# Binding lactoylglutathione lyase, one side chain at a time

Target, lactoylglutathione lyase from Eubacteriales: MAKITAIGHLGFNVKDMDETIKFYTKALGFKYGFTIEKDGKPWIEYYKACDNQFFEFFYGGSGDAPAAGQSYAHVCLEVDDMEAYVKQIEAAGYELDIRPKMGGDGNIQAWVVDPDGNRIELMQMSPTSKQRTC

Starting design, a 66-residue minibinder: QREDRVEWFLRRAKIFDEDSIEHMVEQFFENATEEERKRLLELLKQSDDERMKEVLEMFEEYLKEQ

The site spans a target helix, including Asp18, Ile21, Lys22 and Lys26, and neighbouring strands bearing Lys31, Tyr32, Glu37, Glu45, Tyr47 and Tyr59. Every structure and outcome here is a computer prediction, not a laboratory measurement.

Each mutant is made from the best design so far and compared with it. Residues belong to the binder unless marked as the target's.

## Binder helix 2 and the N-terminus

Problem: Gln27 hydrogen-bonds to target Tyr32 and the Thr35 backbone, and rests against target Phe34 and Thr35. Does Gln27Arg increase binding, decrease it or leave it unchanged?

Solution: Predicted binding is essentially unchanged. Arginine keeps only the packing on target Phe34, suggesting that those hydrogen bonds are dispensable. Gln27 stays.

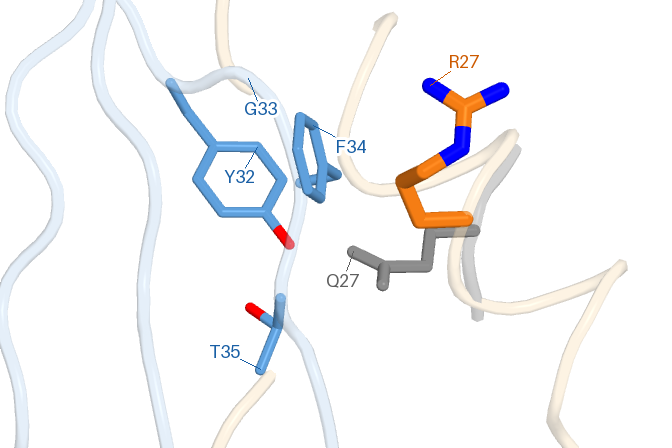
Gln27Arg near target Tyr32, Phe34 and Thr35, with the old side chain gray, the new one orange and target residues blue. Throughout, dashed lines are the polar contacts of just the one model drawn; the text goes by what most predictions agree on, which may be fewer bonds.

Problem: Gln1 grazes target Asp16, Asp18 and Tyr59. Is Gln1Arg a help, a hindrance or neither?

Solution: Neither, in the prediction. Despite the nearby acids, arginine finds no lasting partner. Arg2 loses its packing on target Tyr59 and His23 its bond to the target Tyr32 backbone, at little apparent cost. Gln1 stays.

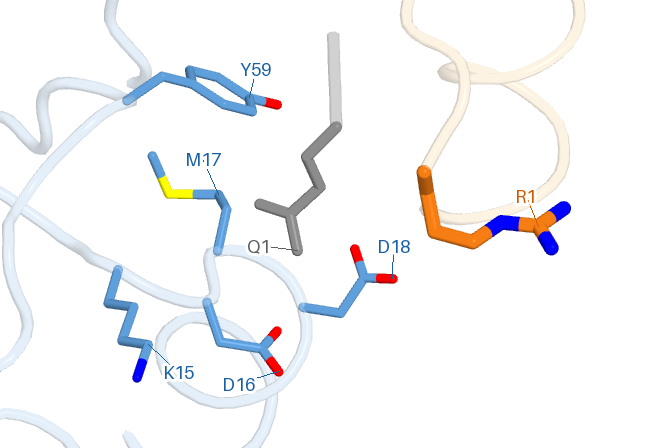
Gln1Arg near target Asp16, Asp18 and Tyr59.

## Binder helix 1 and the flanking loops

Problem: Arg5 lies against target Glu37 and forms a salt bridge with it. Should we expect Arg5Glu to boost binding?

Solution: No, expect a steep decline. The mutant has no reliable modelled pose, probably because reversing the charge turns attraction into repulsion. Arg5 stays.

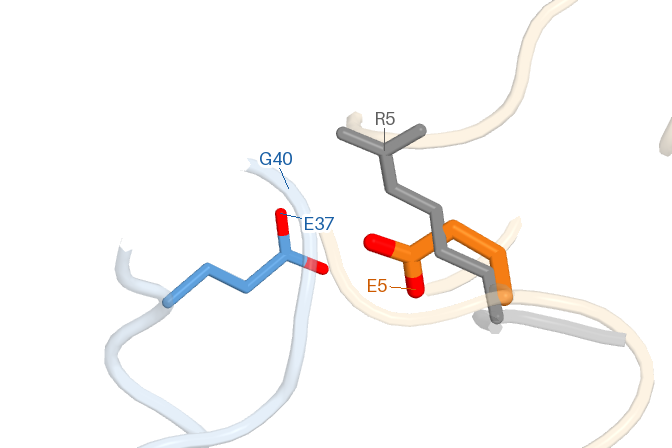
Arg5Glu with target Glu37 and Gly40.

Problem: Trp8 packs against target Tyr32, Pro42 and Glu45, and hydrogen-bonds to that glutamate. How does Trp8Met affect the favourability of binding?

Solution: Predicted favourability falls sharply, and the binder cannot be placed with confidence. Methionine is hydrophobic, but lacks both the broad ring and the NH donor that this spot appears to need. Trp8 stays.

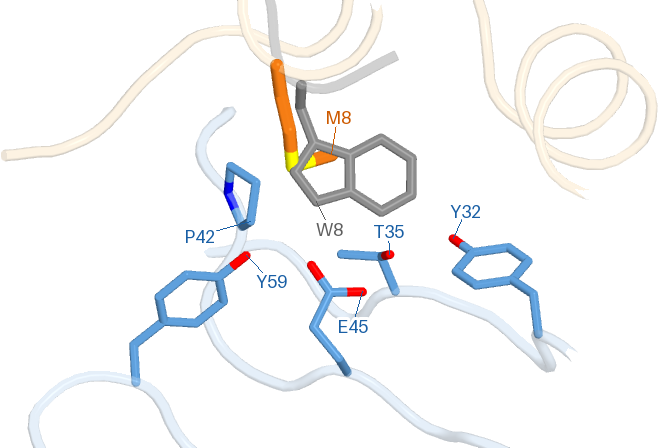
Trp8Met with target Tyr32, Pro42 and Glu45.

Problem: Back at Gln1, which brushes target Asp16, Asp18 and Tyr59, does Gln1Leu leave binding better or worse?

Solution: Neither; modelled binding looks about equal. Leucine makes no stable contact, so a greasy side chain seems to offer nothing here. Arg2 loses its bonds to the backbone of target Lys38 and Lys41. The replacement is set aside.

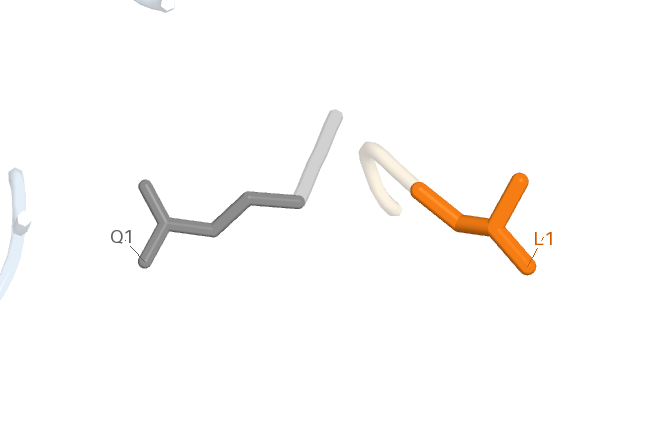
Gln1Leu, with no target residue close enough to draw.

Problem: Arg12 forms salt bridges with target Asp18 and Glu45, packs on target Ile21 and hydrogen-bonds to target Tyr59. Is binding increased, decreased or unchanged by Arg12Gly?

Solution: Predicted binding is greatly decreased, with no convincing pose. Glycine removes a side chain that likely ties the target's helix and strands to the binder, and it may also loosen binder helix 1. Arg12 stays.

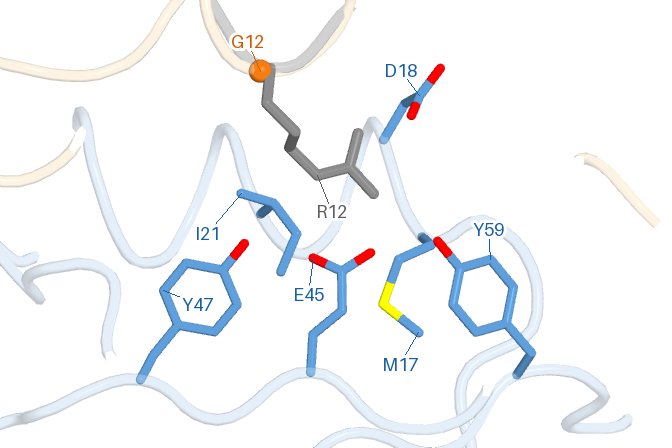
Arg12Gly with target Asp18, Ile21, Glu45 and Tyr59.

Problem: Phe16, in the loop after helix 1, sits against target Tyr32 and Tyr47. What is your verdict on Phe16Tyr: help, hindrance or neither?

Solution: A major hindrance, by prediction, leaving the pose uncertain. The only addition is a hydroxyl, which may be crowded or buried without a hydrogen-bond partner. Phe16 stays.

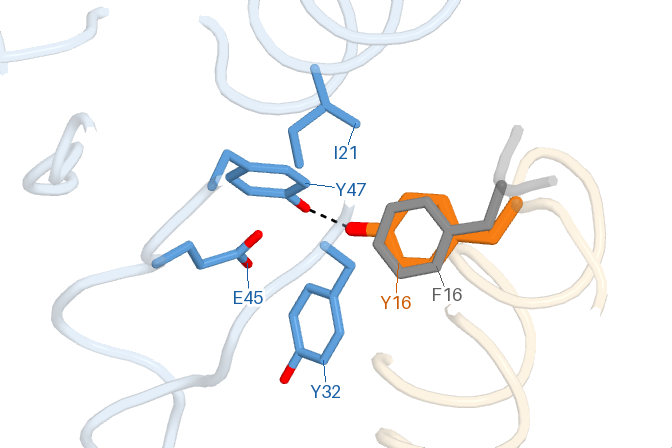
Phe16Tyr with target Ile21, Tyr32, Glu45 and Tyr47.

## Along the target's strands and helix

Problem: Ser20, in helix 2, touches target Tyr32 and hydrogen-bonds to its backbone. Is Ser20Val likely to boost binding?

Solution: No, a large drop is predicted, and no dependable pose emerges. Valine's branched, nonpolar side chain cannot hydrogen-bond, and may cover a backbone group that needs a partner. Ser20 stays.

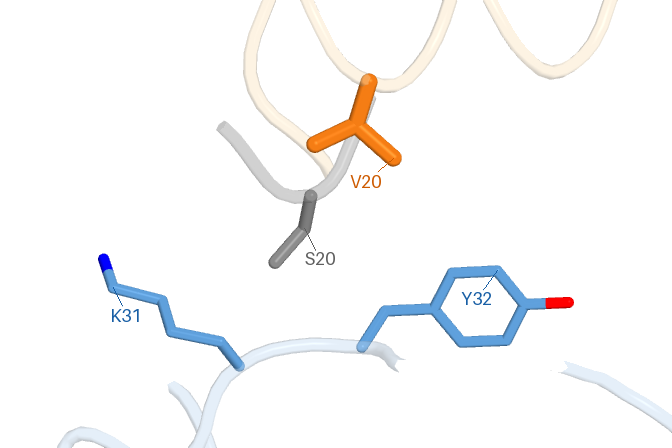
Ser20Val with target Lys31 and Tyr32.

Problem: Gln1 only skims target Asp16, Asp18 and Tyr59. What does Gln1Asp do to the favourability of binding?

Solution: Computed favourability is about the same. Aspartate has no persistent contact, and Arg2 loses its bond to the target Lys38 backbone. Positive, hydrophobic and negative replacements fare alike, suggesting a loose, exposed terminus. Gln1 stays.

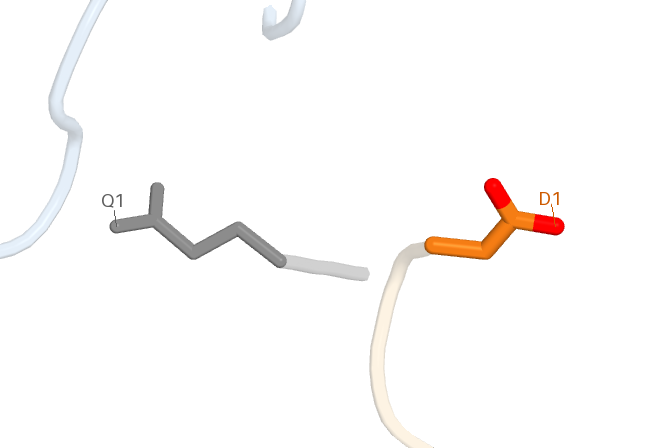
Gln1Asp, with no target residue within drawing range.

Problem: Arg2 hydrogen-bonds to the backbone of target Lys38, Lys41 and Pro42, and leans on target Lys41 and Tyr59. Is binding better or worse with Arg2Gln?

Solution: Neither; the predictions are roughly level. Glutamine retains only the packing on target Lys41. Arg2's bonds come and go in other mutants too, so they probably contribute little. Arg2 stays.

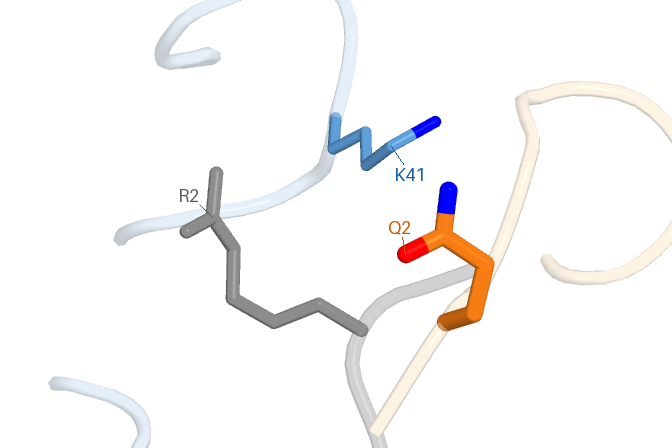
Arg2Gln with target Lys41.

Problem: Ile15 packs against target Lys22 and Lys26, and its backbone hydrogen-bonds to the latter. Classify binding with Ile15Leu as increased, decreased or unchanged.

Solution: About unchanged, as modelled. Leucine keeps both contacts with target Lys26 and trades target Lys22 for Ile21. Arg5 gains contact with target Gly40, while His23 loses its bond to the target Tyr32 backbone. Either aliphatic shape seems to fit, and Ile15 stays.

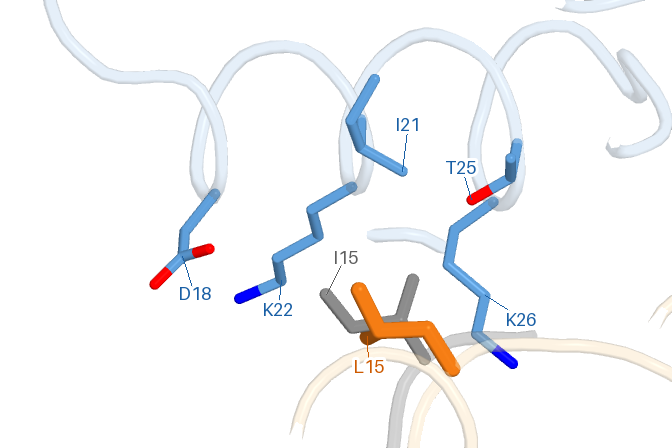
Ile15Leu with target Ile21, Lys22 and Lys26.

Problem: Arg12 links target Asp18 and Glu45 while contacting target Ile21 and Tyr59. Does Arg12Gln help, hinder or do neither?

Solution: It is predicted to hinder badly, with no trustworthy pose. Glutamine suits helices and can hydrogen-bond, so the missing charge and reach are likelier explanations than helix stability alone. Arg12 stays.

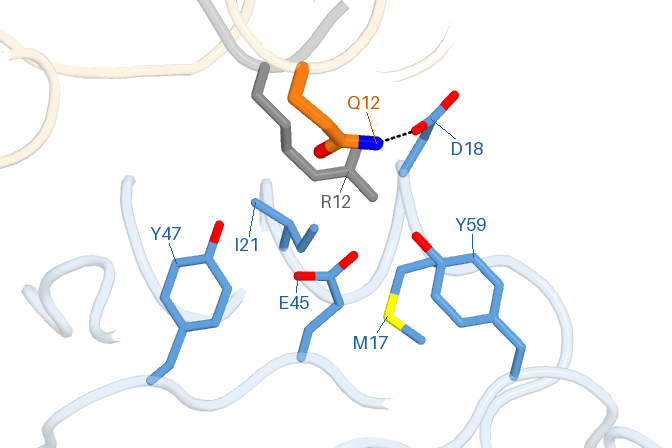
Arg12Gln with target Asp18, Ile21, Glu45 and Tyr59.

## The target's Tyr32 patch and its surroundings

Problem: His23 packs on target Tyr32 and hydrogen-bonds to its backbone. Should we expect a boost from His23Val?

Solution: Yes, a boost is predicted. Valine keeps the packing without the hydrogen bond. Asp19 gains a salt bridge to target Lys31, while Arg2 loses its bonds to target Lys41 and Pro42 and its contact with target Tyr59. A compact hydrophobic group may suit the tyrosine better, though the contacts do not settle why. This becomes the best design so far.

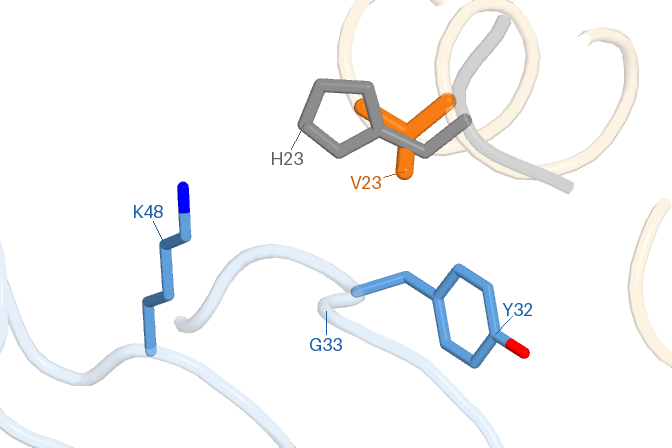
His23Val with target Tyr32, Gly33 and Lys48.

Problem: With Val23 in place, consider Arg12, the partner of target Asp18, Ile21, Glu45 and Tyr59. How does Arg12Tyr affect the favourability of binding?

Solution: It plunges in the prediction, and the binder's placement is unreliable. Tyrosine offers bulk and a hydroxyl but, like glycine and glutamine, no positive charge, which the two target acids apparently need. Arg12 stays.

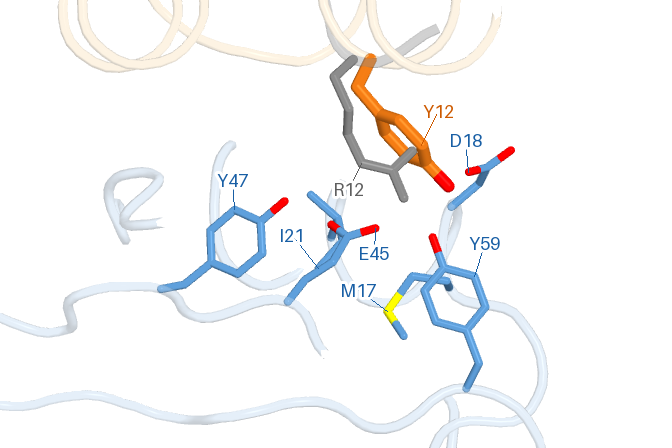
Arg12Tyr with target Asp18, Ile21, Glu45 and Tyr59.

Problem: Ser20 still rests on target Tyr32 and bonds to its backbone. Does Ser20Asp leave binding better or worse?

Solution: Better, as computed. Aspartate preserves both contacts and adds packing and a salt bridge with target Lys31. That lysine loses its bridge to Asp19 and its packing with Asp17, and Met24 leaves target Tyr32. Arg2 regains target Pro42 and Tyr59, and Arg5 packs on target Glu37. Unlike valine, aspartate can satisfy the backbone and pair with the lysine, which plausibly explains the gain. Asp20 is carried forward alongside Val23.

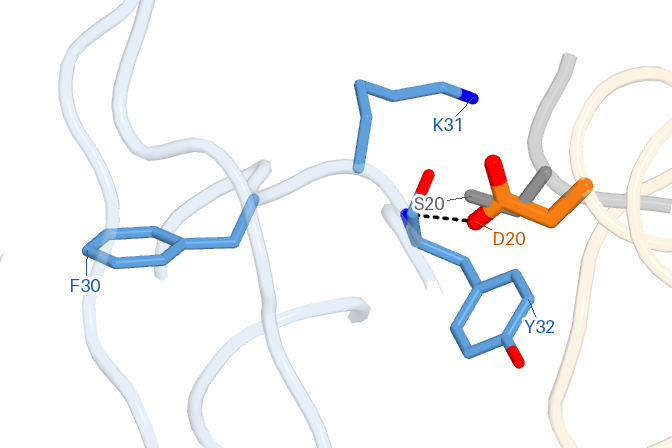
Ser20Asp with target Phe30, Lys31 and Tyr32.

Problem: Glu3, in the N-terminal loop, makes only glancing contact with target Lys41 and Pro42. Is binding increased, decreased or unchanged by Glu3Pro?

Solution: Predicted binding is increased. Proline packs on target Tyr59, Arg2 settles against target Lys38 and Arg5 against target Gly40, while Ile15 loses a contact with target Asp18. The proline ring may both complement the tyrosine and stiffen the approach to helix 1. Pro3 is kept.

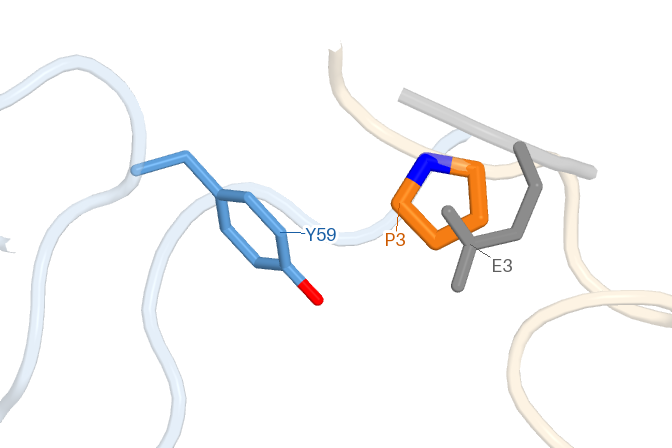
Glu3Pro with target Tyr59.

## What this target wants

The best design overall carries Glu3Pro + Ser20Asp + His23Val. Its modelled interface is confident, and it is predicted to bind far better than the starting design.

Final design: QRPDRVEWFLRRAKIFDEDDIEVMVEQFFENATEEERKRLLELLKQSDDERMKEVLEMFEEYLKEQ

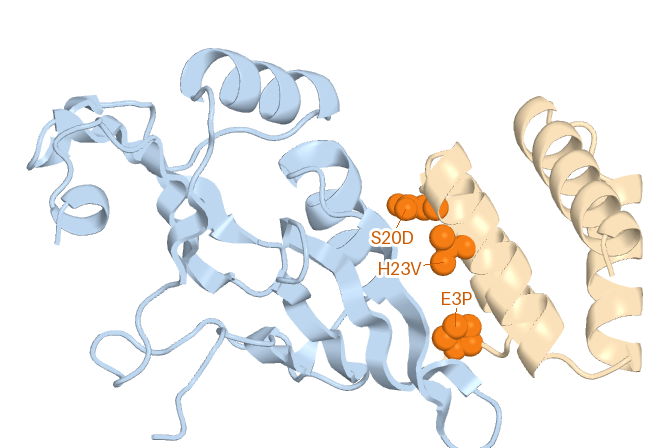
The final complex, with the target pale blue, the binder pale orange and the side chains at positions 3, 20 and 23 as orange spheres.

The predictions favour an interface carried by Arg5, Trp8, Arg12, Phe16 and Asp20. The arginines meet the target's acids, Glu37 at position 5 and both Asp18 and Glu45 at position 12. Around target Tyr32, they favour a large hydrogen-bonding ring at 8, a plain aromatic ring at 16, a short acid reaching target Lys31 at 20 and a compact hydrophobic group at 23. Proline at 3 suits target Tyr59.

Positions 1, 2, 15 and 27 tolerate the replacements tried, without predicted gain. The predictions argue against an acid at 5, methionine at 8, an uncharged residue at 12, an added hydroxyl at 16 and a branched nonpolar side chain at 20.